User: The target is endoribonuclease YbeY from Acholeplasmataceae: MRKIMKINLFLEVKEEFAFEDLIKKIAKLFKDKKSLSLIIVNDKQMRDINFQYRDLDKTTDVLSFPDTEEDYLGDIFISLDKVKLQAVEYEHSEMEEFARLLIHGILHLVGYDHIKDEDHEVMVKKEEELLKKLFG

The starting nanobody, numbered sequentially along its chain: EVKLVESGGGLVQPGGSLRLSCAASGSISRLPLMGWYRQTPGKQRDLVADILGRVYITYGDSVKGRFTISRDNTKNTVYLQMNSLKPEDTAVYYCYGRQNPNAEYWGQGTQVTVSS

Predicted structure:
């Protein structure tokens, strides 16, 4: 009996959200069956979160907060405003940009538990592998 | 269906403390957003505090530094520790939860009265 990663979607924006099916496909890419919360915010909300956690030296498009509780990976926040802006900037679809940010966020949550000494380069390679499986 | 049940309200003297609890039950054992609103007669409900996920906490201006929100996901419970209570904190306190913009849940409320 197959069990997949459970992504609990939470919308803090009133805009239409078109990526629910994509989230399900992305969840199937991961062997980890734990749950996580995916919270969709705007840029103002993301700035507040980033300011509240001043030690975060990360982009303002996705933030990952790992958790050590049983059966829970943590929280991922994605700015829908940044998805739209970066899709235009990088000349690809919003669907592709959202997938990139979500996969990146998930890898931080799962890789934090398993990566000892490897860093950015291993993570980027894994991201590209998963994106190729999703779109490829 | 999700059901929210508040407890912990009551009568307390100015400067005192109370701890409110709200348990979520039903087919959804966890709500990503949980929190507290309060209402005095003749006014709209005001945000007291909420917590989104585990990390994003928002407080109303009048309670910052005096109230602390926390949650225990293993018990599906959110707490509000209220310290340094003032008469103006007298209100009905409602537990609030949201799965998404179209799925909100409210408790029945618990009375907090701060009076000498």
């Amino acid at each position: 009996m197959r069990k997949i990663m459970k992504i609990n979607l939470f919308l803090e924006v009133k805009e239409e959200f078109a990526f629910e099916d994509l989230i399900k496909k992305i969840a199937k890419l991961f062997k980890d069956k734990k749950s996580l919360s995916l919270i969709i915010v705007n840029d103002k909300q993301m700035r507040d979160i980033n300011f509240q956690y001043r030690d975060l030296d990360k982009t303002t498009d996705v933030l990952s907060f790992p958790d050590t509780e049983e059966d829970y990976l943590g929280d991922i926040f994605i700015s829908l405003d940044k998805v739209k802006l970066q899709a235009v900037e990088y000349e690809h679809s919003e669907m592709e940009e959202f997938a990139r940010l979500l996969i990146h966020g998930i890898l931080h949550l799962v890789g934090y538990d398993h990566i000892k000494d490897e860093d950015h380069e291993v993570m980027v390679k894994k991201e590209e592998e998963l994106l190729k499986k999703l779109f490829g | 269906e999700v059901k929210l049940v508040e407890s912990g309200g009551g009568l307390v003297q100015p400067g005192g403390s109370l701890r409110l609890s709200c348990a979520a039950s039903g087919s959804i054992s966890r709500l990503p957003l949980m929190g507290w609103y309060r209402q005095t007669p003749g006014k709209q409900r005001d945000l007291v505090a909420d917590i989104l996920g585990r990390v994003y906490i928002t407080y109303g201006d009048s309670v910052k530094g005096r109230f602390t929100i926390s949650r225990d996901n293993t018990k599906n419970t959110v707490y509000l520790q209220m310290n340094s209570l003032k008469p103006e904190d007298t209100a009905v306190y409602y537990c609030y939860g949201r799965q998404n913009p179209n799925a909100e849940y409210w408790g029945q409320g618990t009375q907090v009265t701060v009076s000498s």

Expert: The structures and binding effects discussed here all come from computation, not measurement.

User: What do G53K in CDR2 and Q99Y in CDR3 do? The binder's Gly53 only grazes the target's Asp75, and Gln99 grazes its Phe10.

Expert: Predicted affinity is lower, so the starting design remains the parent. The variant has no reliable pose, leaving it unclear how either larger side chain would fit.

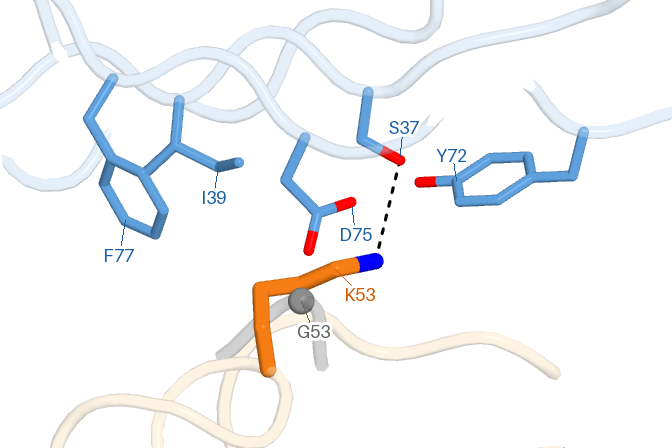
G53K near the target's Ser37, Ile39 and Asp75, with the old side chain gray, the new one orange and target residues blue. These views use one predicted model apiece and draw its polar contacts as dashes; some don't hold up in repeat predictions, and the text doesn't count them.

User: What about R30N with Y56F? Arg30 in CDR1 rests on the target's Tyr72, and Tyr56 in CDR2 on its Ile49 and Phe77.

Expert: The modelled interaction gets weaker, and the binder's placement becomes uncertain. The mutations remove a long, charged side chain and a hydroxyl together, so their effects cannot be separated.

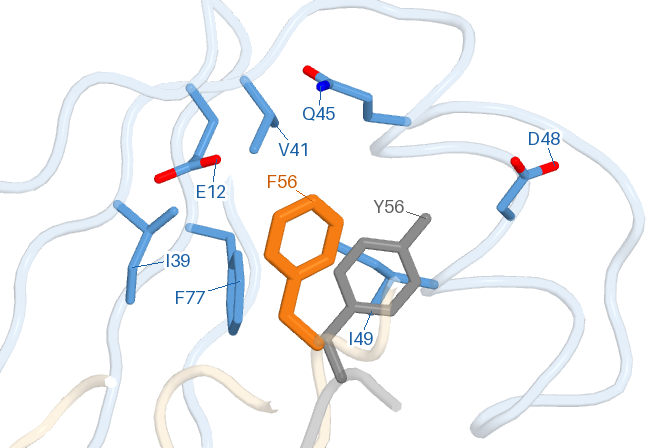
Y56F beside the target's Asp48, Ile49 and Phe77.

User: And L52Y with R54M, both in CDR2? Leu52 packs against the target's Phe10, Glu12, Ile39 and Phe77. Arg54 forms salt bridges with its Asp67 and Glu69, leans on Tyr72 and makes a backbone hydrogen bond to Asp75.

Expert: This pair lowers predicted affinity and yields no dependable pose. Methionine cannot form salt bridges, and tyrosine may be too bulky for the leucine's space.

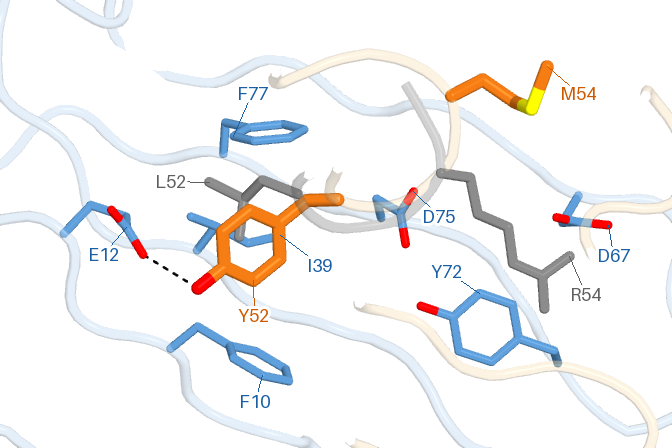
L52Y and R54M among the target's Phe10, Ile39, Asp67 and Phe77.

User: How does Y56L fare with R98G? Tyr56 covers the target's Ile49 and Phe77, while Arg98 in CDR3 lies on its Phe10 and pairs with Glu12.

Expert: The modelled interaction weakens, with no clear docking position. Glycine gives up arginine's charge and packing, and leucine offers less surface than a ring. Either could matter.

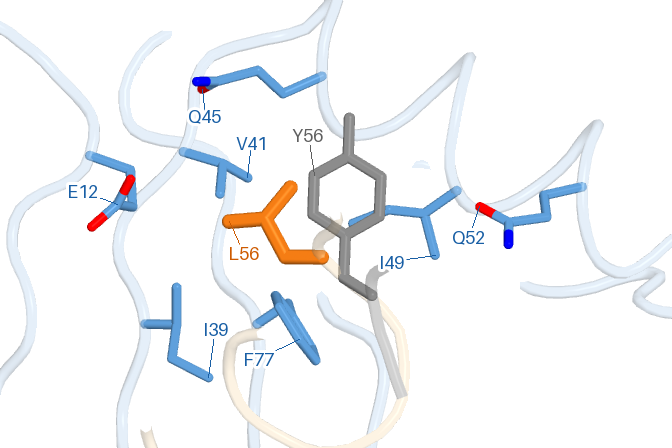
Y56L near the target's Ile49, Gln52 and Phe77.

User: Suppose L33Y comes with R98S? Leu33 in CDR1 just brushes the target's Phe10, and Arg98 has its salt bridge to Glu12.

Expert: Predicted affinity is lower, and the pose is unresolved. Serine cannot replace the salt bridge, a plausible cause, though the new tyrosine may contribute.

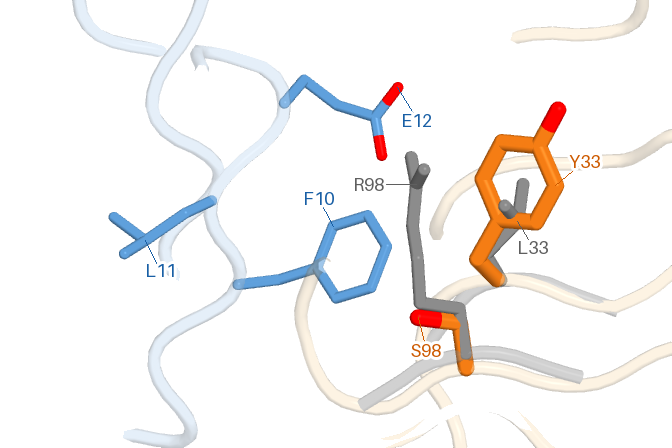
R98S and L33Y, overlaid on the parent's pose, by the target's Phe10 and Glu12.

User: What happens with Y56N and R98L, which replace the ring on the target's Ile49 and Phe77 and the charge facing its Glu12?

Expert: The modelled interaction gets much weaker, and no trustworthy pose emerges. Small, polar asparagine probably suits that hydrophobic patch poorly, while leucine offers the glutamate no charge.

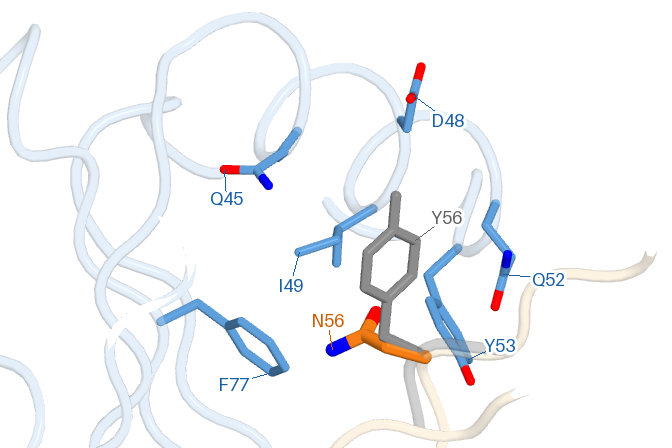
Y56N, overlaid on the parent's pose, near the target's Ile49 and Phe77.

User: And G53D with R54G? Gly53 sits at the edge of the target's Asp75, and Arg54 bridges to its Asp67 and Glu69.

Expert: Predicted affinity is far lower. There is no firm pose to inspect, but removing a positive charge and adding a negative one beside these acidic residues probably turns attraction into repulsion.

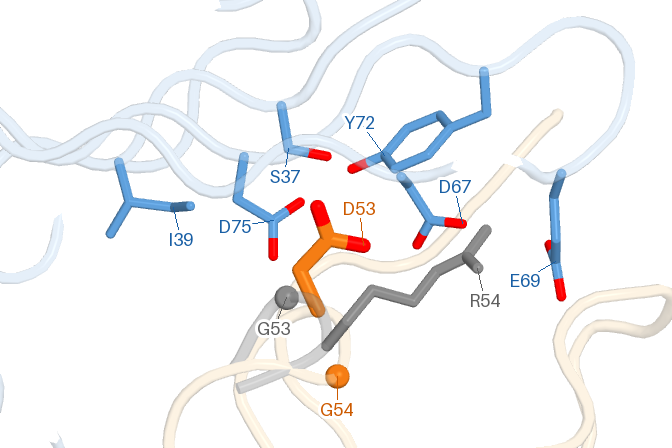
R54G and G53D, overlaid on the parent's pose, facing the target's Asp67, Glu69 and Asp75.

User: What does R98K do alone? Arg98 touches the target's Phe10 and Glu12.

Expert: It weakens the modelled interaction and leaves the placement in doubt. Since lysine is also positive, charge alone seems insufficient. Arginine's reach and flat guanidinium group may be what this site needs.

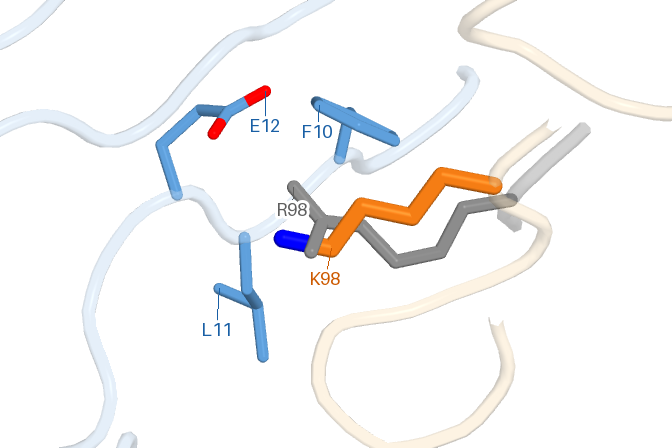
R98K beside the target's Phe10, Leu11 and Glu12.

User: What about Q99Y with P101I in CDR3? Gln99 hardly reaches the target's Phe10, and Pro101 skims its Leu11 and Val13.

Expert: Predicted affinity is higher, and this design becomes the parent. Tyr99 packs against Phe10, and Ile101 forms a backbone-to-backbone hydrogen bond with Leu11. Proline has no amide hydrogen, so replacing it may let the loop pair with this target strand. The binder's Tyr56 also gains a hydrogen bond to the target's Asp48 and leaves Phe77. Neither mutation can take sole credit.

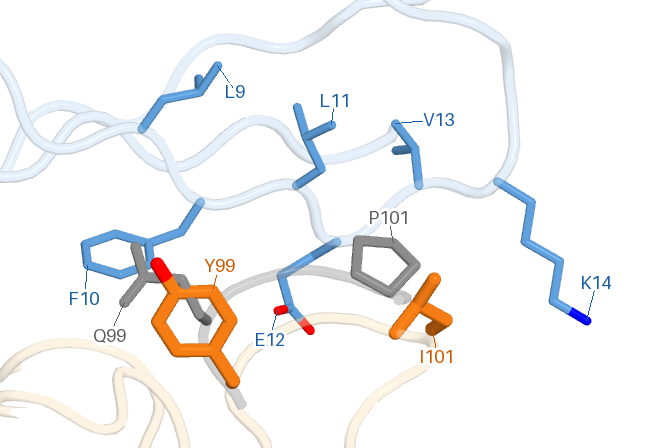
P101I and Q99Y along the target's Phe10, Leu11 and Val13.

User: How does G53K do alone on this parent, where Gly53 lightly touches the target's Ile39 and Asp75?

Expert: The modelled interaction gets stronger, so Lys53 is carried forward. It hydrogen-bonds to the target's Ser37, packs against Ile39 and Asp75, and forms a salt bridge with Asp75. That apparently outweighs Leu52 leaving Ile39 and Arg54 losing its packing on Asp67 and its backbone bond to Asp75. G53K and Q99Y lowered predicted affinity in the starting design, so their effect seems to depend on Ile101.

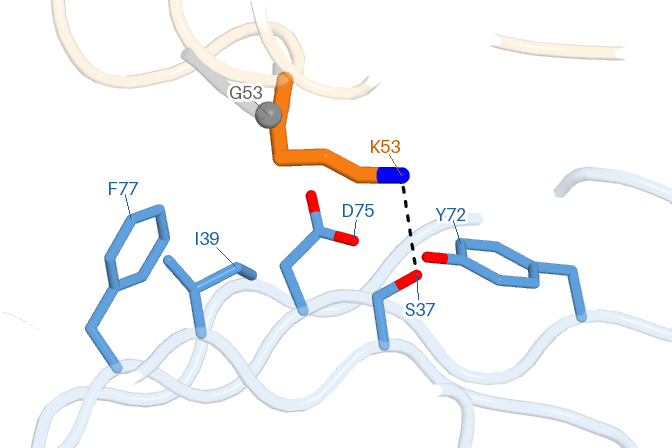
G53K among the target's Ser37, Ile39 and Asp75.

User: And Y56F by itself? Tyr56 now lies against the target's Gln45, Asp48 and Ile49, hydrogen-bonding to Asp48.

Expert: Predicted affinity is much lower, and the model cannot settle on a pose. Only the hydroxyl is removed, which suggests that its bond to Asp48 matters in this parent.

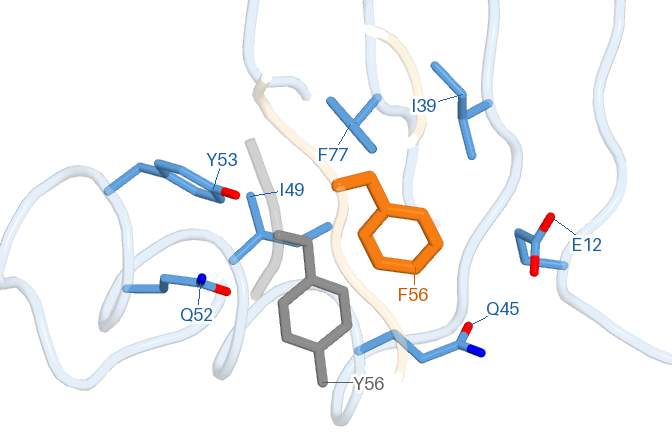
Y56F near the target's Gln45, Ile49 and Gln52.

User: What if R30F, R54H, R98S and I101Y come together? Arg30 pairs with the target's Glu69, Arg54 with Asp67 and Glu69, and Arg98 with Glu12. Ile101 bonds to the target's Leu11 backbone and touches Lys14.

Expert: The modelled interaction becomes far weaker, without a credible pose. Stripping these arginines from an acidic surface is the likely cause, though no single mutation is isolated.

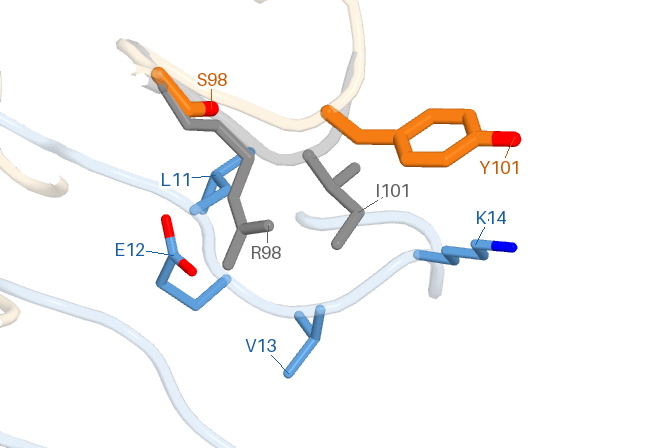
I101Y and R98S, overlaid on the parent's pose, by the target's Leu11, Glu12 and Lys14.

User: How about R30N, P32A, Y56F and A103D? Arg30 pairs with the target's Glu69, Pro32 in CDR1 rests on its Phe10, and Tyr56 bonds to its Asp48. Ala103 in CDR3 makes no lasting contact.

Expert: Predicted affinity is higher, and all four enter the parent. Asn30 grazes the target's Asn8 and Phe10, Ala32 stays on Phe10, and Phe56 packs against Asp48, Ile49 and Gln52. Asp103 has no steady partner. The binder's Asn100 and Ile101 gain packing on Leu11 and Glu12 respectively, while Lys53 loses its salt bridge. Given how Y56F fared alone, the other mutations may reseat the loops so that the hydroxyl is dispensable.

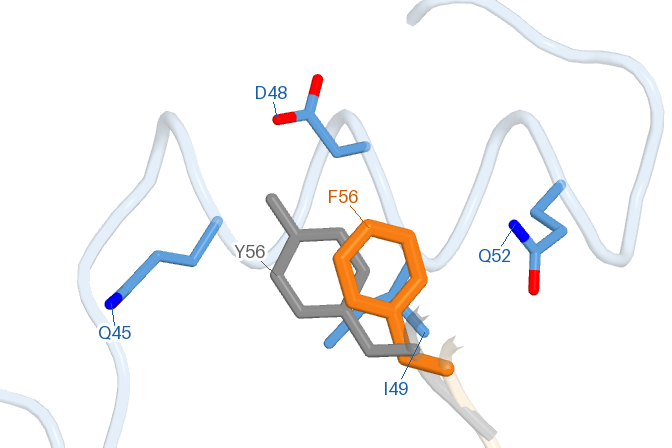
Y56F beside the target's Asp48, Ile49 and Gln52.

User: What do Y99F and I101R do? Tyr99 sits on the target's Phe10, and Ile101 bonds to its Leu11 backbone while packing against Glu12, Val13 and Lys14.

Expert: They make the modelled interaction much weaker. Phe99 holds no stable contact, and Arg101 only brushes Leu11, without the backbone bond. Arginine may be unwelcome near Lys14, or the tyrosine's hydroxyl may help position the loop.

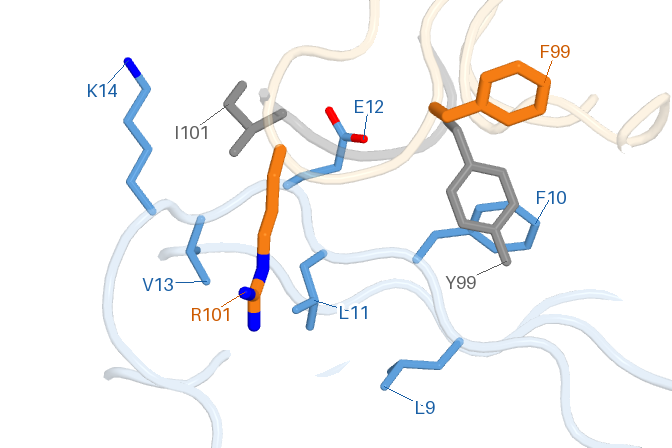
I101R and Y99F near the target's Phe10, Leu11 and Lys14.

User: And I28D with I57Y? Ile28 in CDR1 has no regular contact, and Ile57 in CDR2 makes a backbone hydrogen bond to the target's Gln52.

Expert: Predicted affinity is higher, making this the new parent. Tyr57 keeps that bond and Asp28 still has no steady contact, so the contacts do not explain the gain.

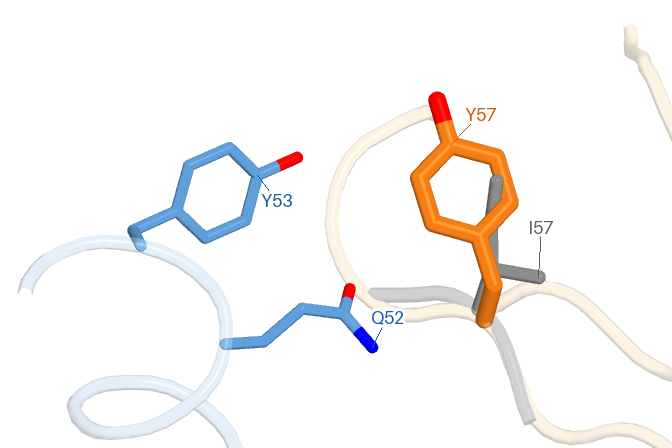
I57Y by the target's Gln52 and Tyr53.

User: What about Y57S with Y99I? Tyr57 bonds through its backbone to the target's Gln52, and Tyr99 packs against its Phe10.

Expert: The modelled interaction gets weaker. Ser57 only grazes Gln52, Ile99 skims Phe10 and Glu12, and the binder's Asn100 comes off Leu11. Asn30 gains packing on Phe10, and the binder's framework Asp72 moves away from the like-charged Glu69 of the target, but these evidently do not compensate. The smaller side chains may support the loops less well.

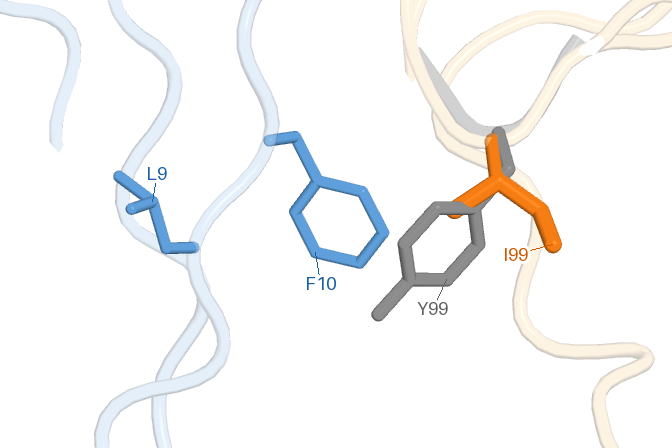
Y99I near the target's Leu9 and Phe10.

User: How do L52N and F56Q fare? Leu52 touches the target's Glu12 and Phe77, and Phe56 its Asp48, Ile49 and Gln52.

Expert: Predicted affinity is far lower, and the pose is undetermined. Polar amides are probably poor substitutes for hydrophobic side chains against Phe77 and Ile49.

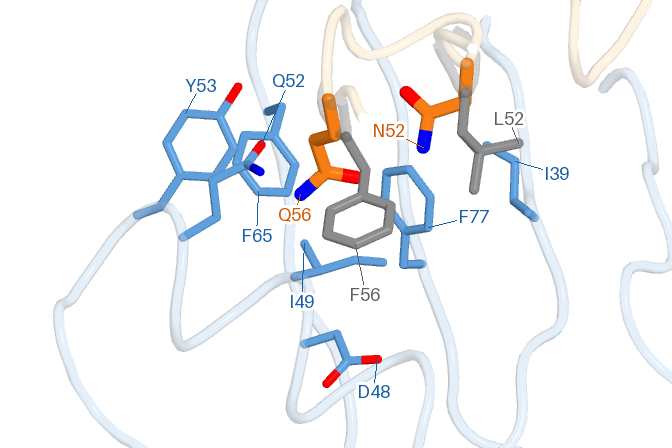
F56Q and L52N, overlaid on the parent's pose, near the target's Ile49, Gln52 and Phe77.

User: And R54F with R98Y? Arg54 forms a salt bridge with the target's Glu69, and Arg98 with its Glu12.

Expert: The modelled interaction gets much weaker, with no convincing pose. Neutral rings cannot replace either salt bridge, which likely explains the loss.

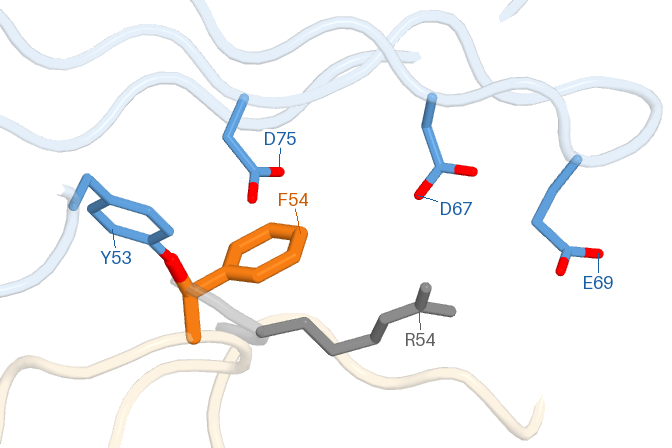
R54F near the target's Asp67, Glu69 and Asp75.

User: Which design is best overall, and what does this target want?

Expert: The best carries I28D, R30N, P32A, G53K, Y56F, I57Y, Q99Y, P101I and A103D, with a confidently modelled interface and far higher predicted affinity than the start.

Its sequence is: EVKLVESGGGLVQPGGSLRLSCAASGSDSNLALMGWYRQTPGKQRDLVADILKRVFYTYGDSVKGRFTISRDNTKNTVYLQMNSLKPEDTAVYYCYGRYNINDEYWGQGTQVTVSS

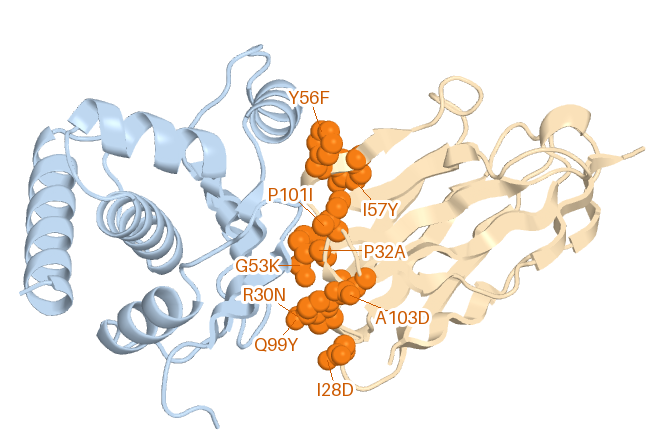
The final complex, with the target pale blue, the binder pale orange and side chains that differ from the start as orange spheres.

The predictions favor positive side chains facing the target's acidic residues: Arg98 at Glu12, Arg54 at Glu69 and, with the revised CDR3, Lys53 near Ile39 and Asp75.

They also favor hydrophobic packing in CDR2. Leu52 and Val55 cover the target's Phe77, with Val55 also against its Tyr53 and Phe65, and an aromatic ring at binder position 56 lies on Ile49. Whether that ring needs a hydroxyl depends on the accompanying mutations. The backbones of Val55 and Tyr57 bond to the target's Tyr53 and Gln52. In CDR3, the preference is for Tyr99 on the target's Phe10 and Ile101 pairing with its Leu11 backbone.

The predictions argue against replacing Arg98, even with lysine. On the evidence of combined mutations, they also disfavor losing Arg54, an acid at binder position 53, polar amides at 52 or 56, small residues at 57 and 99, and arginine at 101.